Engineer: The target is the CheB-type methylesterase domain of protein-glutamate methylesterase/protein-glutamine glutaminase from Syntrophotalea carbinolica.

Target sequence: AESTDKVIAIGASTGGTEAIRKIIAQFPATMPGVVIVQHMPAGFTRLFAERLNQLCAMEVKEAATGDRIMPGRVLIGPGGFHMKVVRSGGFYQVRCEPGPPVKGHCPSVDVMMHSVAKHVGGNAIGVMLTGMGSDGAEGMRAMREAGARNLAQDEASCVVFGMPKVAYEMGGAHSLVSLDSMAPRIVDLLSER

Starting minibinder: MEAEEFMKVLKKNPKFYKRIIKDIQKALGISKKEAKEYFFWQLEQYSKDKELLKEIEEFAKKQ

Analyst: All structures and binding outcomes here are computed, and none has been measured.

Engineer: Binder L28 rests against target T17, M40, F44 and F48, and binder I30 against F44. Could L28F with I30M cost the binder some grip?

Analyst: Yes, the predicted grip loosens sharply, and the mutant has no reliable pose. The larger ring may crowd this hydrophobic patch, but either replacement could be responsible.

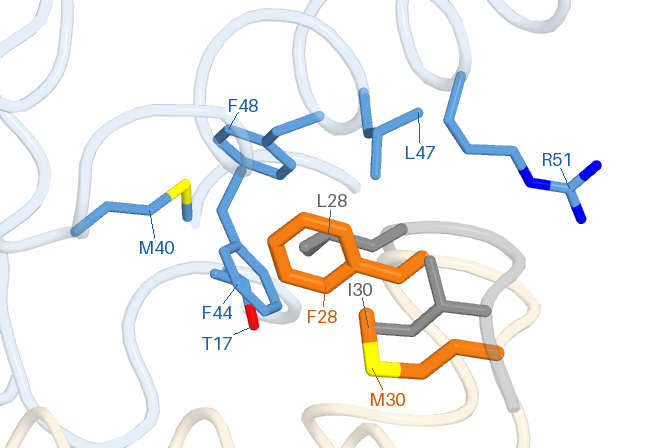
L28F and I30M near target M40, F44 and F48, with old side chains gray, new ones orange and target residues blue. Dashes in these pictures mark polar contacts in a single prediction; a bond that most other predictions lack is treated as absent in the text.

Engineer: Binder Q42, in helix 3, hydrogen-bonds to target S13 and T14. What affinity change is expected for Q42E?

Analyst: An increase, so this becomes the running best. E42 loses the S13 bond but hydrogen-bonds to both the side chain and backbone of T14. A carboxylate, being a strong acceptor, probably suits those donors.

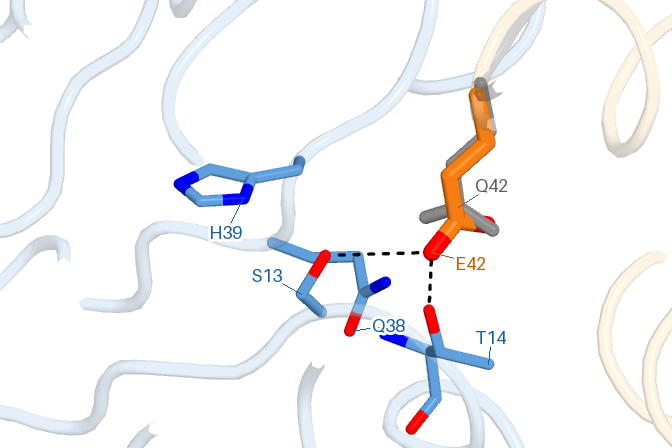
Q42E beside target S13 and T14.

Engineer: Binder A27 touches target T17, while binder Y46 hydrogen-bonds to S13 and contacts M132. Would A27L with Y46F bind more strongly or weakly?

Analyst: More weakly, by prediction. L27 reaches target R21, F48 and R51, but binder L28 loses T17 and M40. F46 lies against target H105 and M132 without a hydrogen bond. Crowding or the missing hydroxyl could explain it.

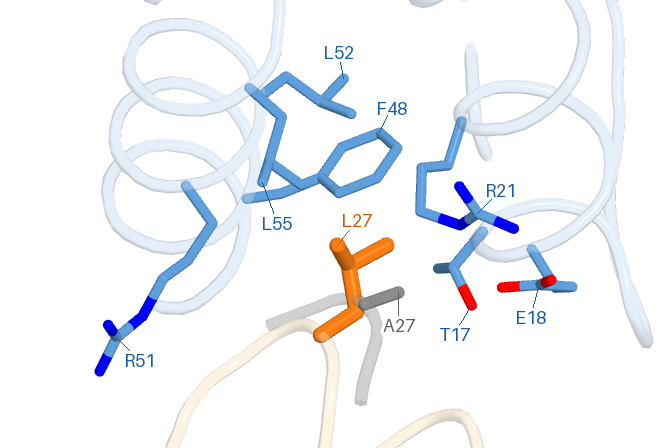
A27L among target T17, R21, F48 and R51.

Engineer: Binder E34 grazes target F44, and binder E42 holds T14. Can I order E34Q with E42R without worrying about binding?

Analyst: No, predicted binding drops steeply. Q34 still only grazes F44, and R42 keeps one bond to T14 but loses the backbone one. I suspect the long, positive arginine fits poorly, though its effect isn't isolated.

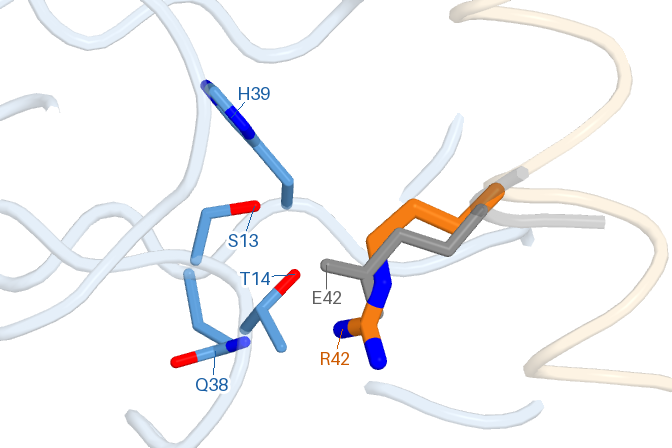
E42R beside target S13 and T14.

Engineer: Binder F16, in helix 2, leans on target V159, and binder Q45 brushes G104 and H105. Would you keep or drop F16K with Q45P?

Analyst: Keep it as the running best; predicted binding improves greatly. K16 adds a hydrogen bond to the V159 backbone, and P45 settles against G104 and H105. The pose shifts, bringing binder F6 onto target M132, V159 and V160. That new hydrophobic contact may account for part of the gain.

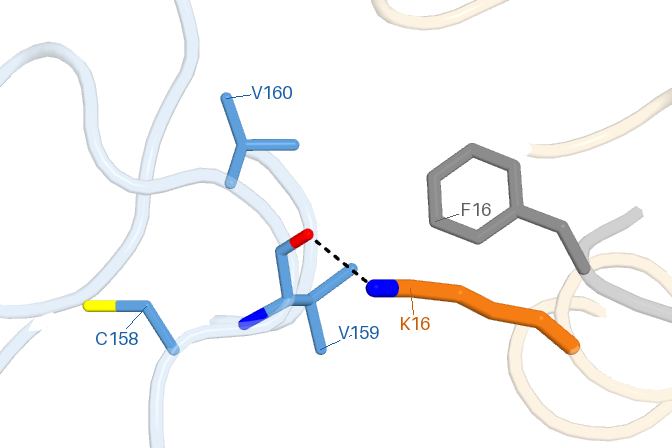
F16K near target C158, V159 and V160.

Engineer: Binder E44, in helix 3, has no lasting target contact. Does E44A give the target a stronger partner than the running best?

Analyst: No, a weaker one in the model. A44 makes no steady contact either, so the contacts don't explain it.

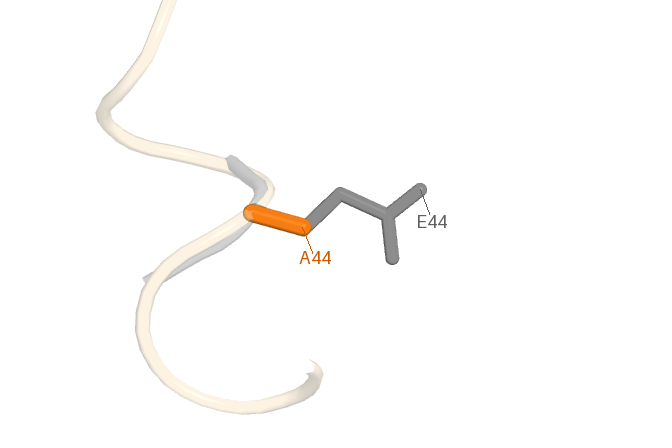
E44A, with no target residue close enough to draw.

Engineer: Binder Y46 now hydrogen-bonds to target H105 and the M132 backbone, and lies against M132 and G133. Binder D49, in a loop, has no steady contact. Could Y46N with D49N loosen the grip?

Analyst: Yes, it is predicted to loosen. Neither asparagine holds the target. N46 is probably too short to reach tyrosine's partners, but D49N may contribute too.

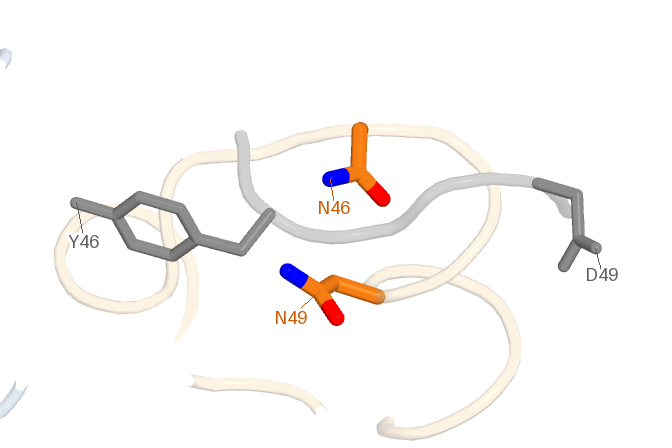
Y46N and D49N, with the old binder laid onto the new pose and no target residue close enough to draw.

Engineer: Binder E2 skims target M132, and binder K16 bonds to the V159 backbone. What is the expected affinity change for E2R with K16Q?

Analyst: A decrease. R2 still only skims M132, while Q16 lets go of V159. That lost contact is the likelier cause, though the two replacements aren't separated.

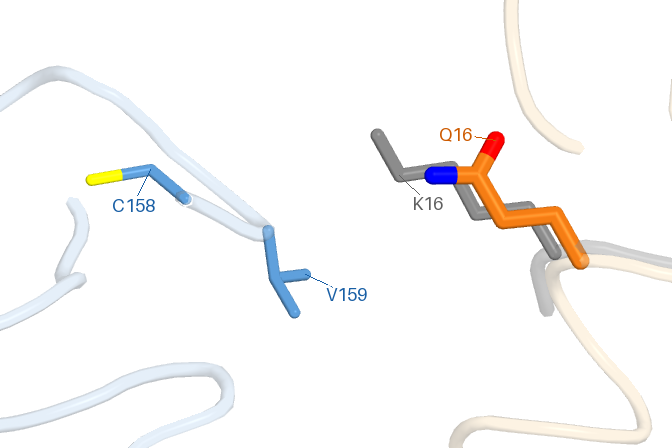
K16Q near target C158 and V159.

Engineer: Binder E55, in helix 4, has no consistent target contact in this pose. Would you call E55L stronger or weaker?

Analyst: Weaker, as modelled. L55 finds no steady partner, and binder E42 actually gains a bond to target Q38, so the contacts leave the loss unexplained.

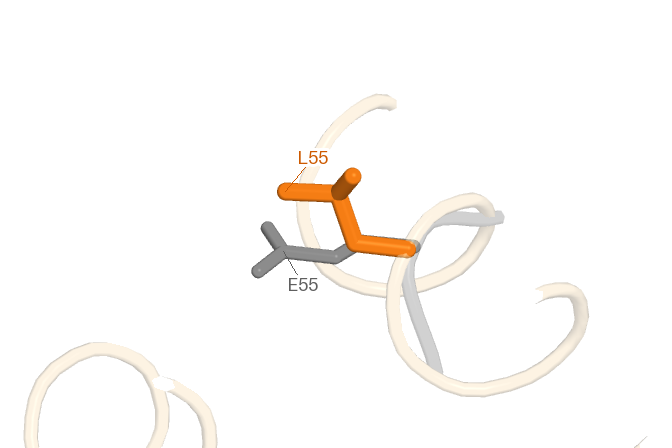
E55L, with no target residue close enough to draw.

Engineer: Binder M7, in helix 1, also lacks a steady contact. Can I order M7L without losing binding?

Analyst: Yes, predicted binding holds about steady, though the running best keeps M7. L7 stays off the interface. Binder E42 gains bonds to target S13 and the T14 backbone while binder F6 loses V159, changes that may offset each other.

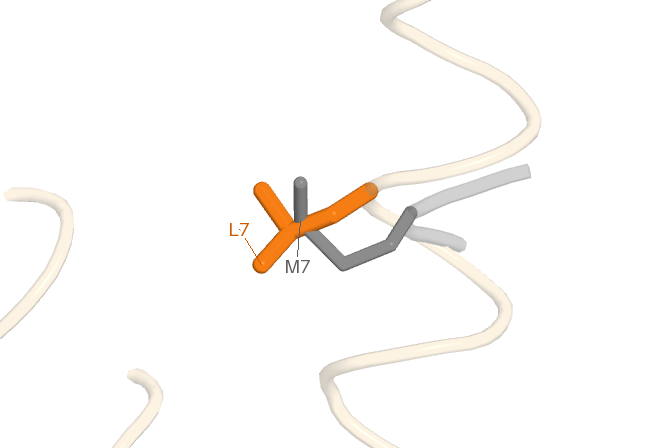
M7L, with no target residue close enough to draw.

Engineer: Binder R19, in helix 2, makes no regular contact with the target. Keep or drop R19K?

Analyst: Either way; predicted binding hardly shifts, and R19 stays. Lysine preserves the charge and likewise has no steady contact, which probably explains the tolerance.

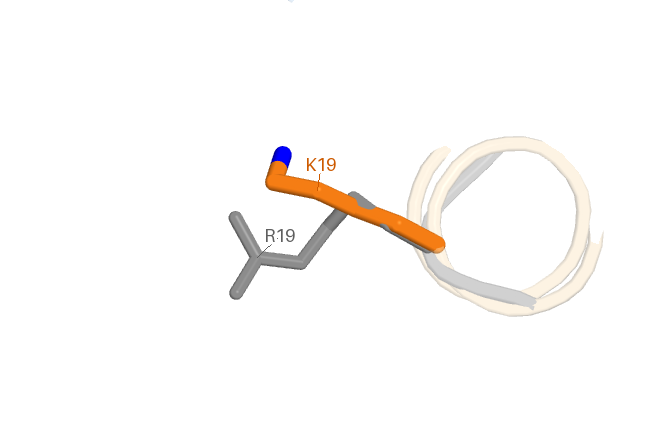
R19K, with no target residue close enough to draw.

Engineer: Back to binder D49, which doesn't engage the target. Does D49N alone make a stronger partner?

Analyst: No, the prediction is a weaker one. N49 doesn't engage it either, and binder E42 gains a bond to target Q38, so no lost contact accounts for this. It also means the earlier double mutant's decline can't be pinned on Y46N alone.

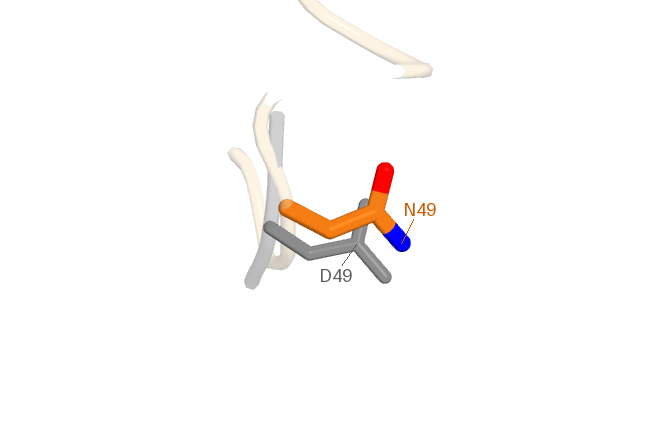
D49N, with no target residue close enough to draw.

Engineer: Binder E42 hydrogen-bonds to target T14 and, through its own backbone, to H105. Could E42T cost some grip?

Analyst: Yes, the computed grip loosens. T42 still bonds to T14, but the H105 bond goes. Every residue tried here bonds to T14, so glutamate's advantage probably lies in its combination of reach and negative charge.

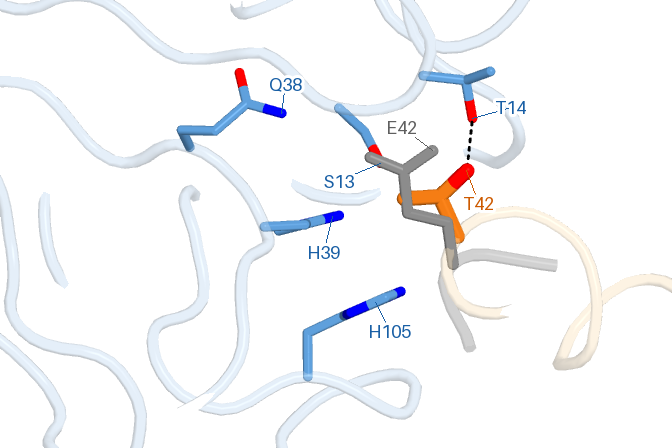
E42T near target S13, T14 and H105.

Engineer: Binder A27 sits against target T17 and F48, and binder Y46 bonds to H105 and M132. What affinity change do you expect from A27P with Y46F?

Analyst: A decrease. P27 adds contact with target E18, and F46 stays against H105, M132 and G133 but forms neither hydrogen bond. Binder F6 also loses V159. The hydroxyl may matter, or proline may strain helix 2.

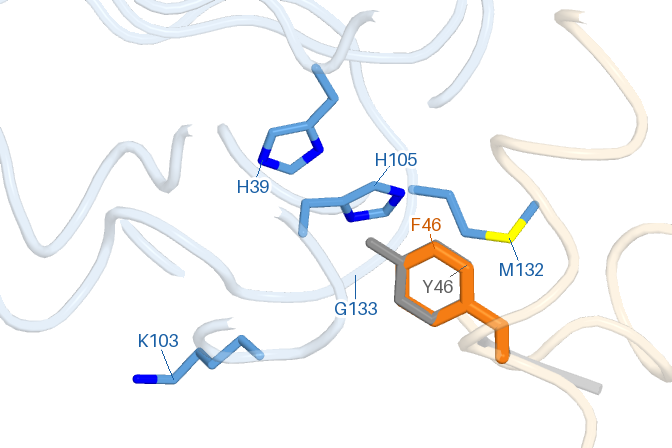
Y46F beside target H105, M132 and G133.

Engineer: Binder P45, in helix 3, nestles against target G104 and H105. Is P45A stronger or weaker?

Analyst: Much weaker, by prediction. A45 keeps only G104, the pose shifts, and binder F6 loses target M132, V159 and V160. This single replacement suggests that proline sets the orientation that lets F6 reach the target.

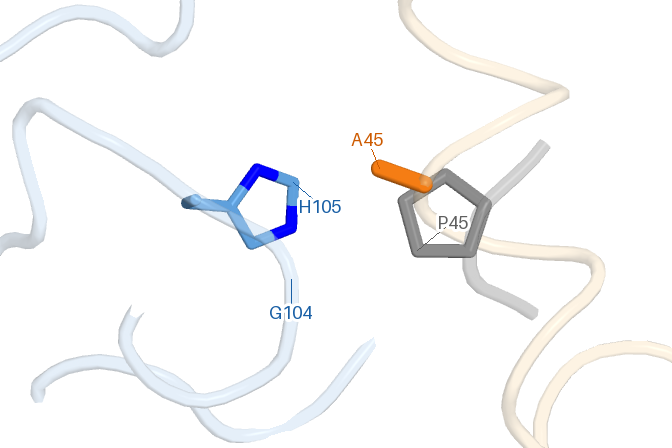
P45A beside target G104 and H105.

Engineer: Binder A3 touches target M132, and binder I30 touches F44. Can I safely order A3E with I30Y?

Analyst: No, predicted binding falls a long way, and no trustworthy pose emerges. A charge against methionine or a bulky ring against F44 could each be disruptive.

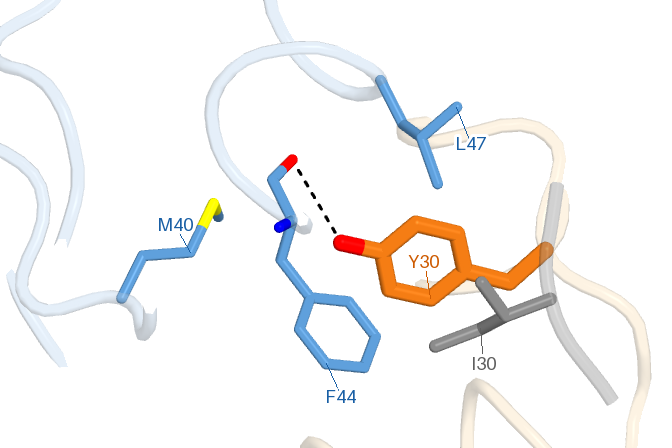
I30Y near target M40, F44 and L47.

Engineer: Binder K16 lies against target V159 and bonds to its backbone. Would you keep or drop K16E?

Analyst: Drop it; modelled binding suffers. E16 loses V159, although binder E42 gains a bond to target Q38. Glutamate cannot donate a bond to a backbone carbonyl, and since glutamine also lost contact, lysine's length and positive charge probably both help.

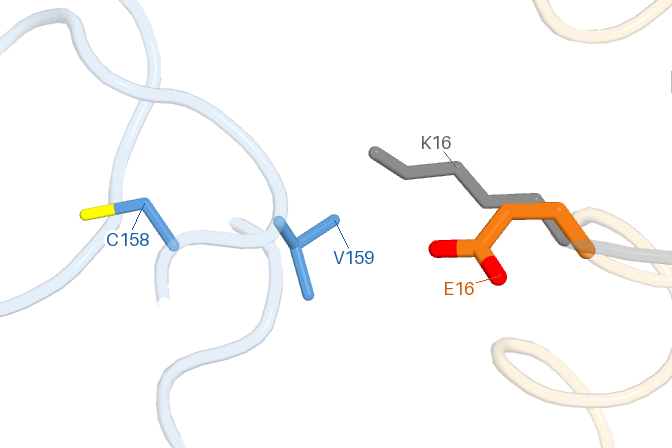
K16E near target C158 and V159.

Engineer: Which design comes out best, and what does this target want?

Analyst: The best carries F16K, Q42E and Q45P, and is predicted to bind far better than the start, with a confidently modelled interface.

Its sequence is: MEAEEFMKVLKKNPKKYKRIIKDIQKALGISKKEAKEYFFWELEPYSKDKELLKEIEEFAKKQ

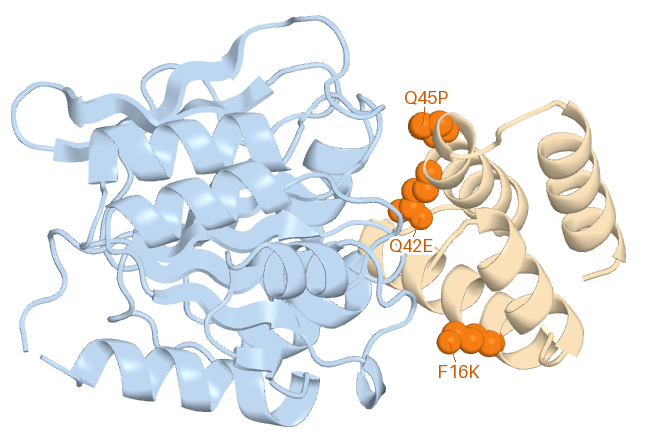
The final complex, with the target pale blue, the binder pale orange and side chains that differ from the start as orange spheres.

Analyst: The predictions favor glutamate at binder position 42 facing target T14, proline at 45 against G104 and H105, and lysine at 16 reaching the V159 backbone. Single replacements support all three. Binder Y46 offers a ring and hydrogen bonds to target H105 and M132, though it was never changed alone.

Hydrophobic contacts surround these. Binder A3 and F6 cover target M132, with F6 extending to V159 and V160, while binder A27, L28 and I30 cover the patch around target M40, F44 and F48. Binder Y38 and W41 lie against target M40 and P41, but were not varied.

The predictions discourage bulkier residues at binder positions 27, 28 and 30, although that evidence comes only from double mutants. They also favor leaving the acidic binder residues E44, D49 and E55 in place, even though none has a steady target contact.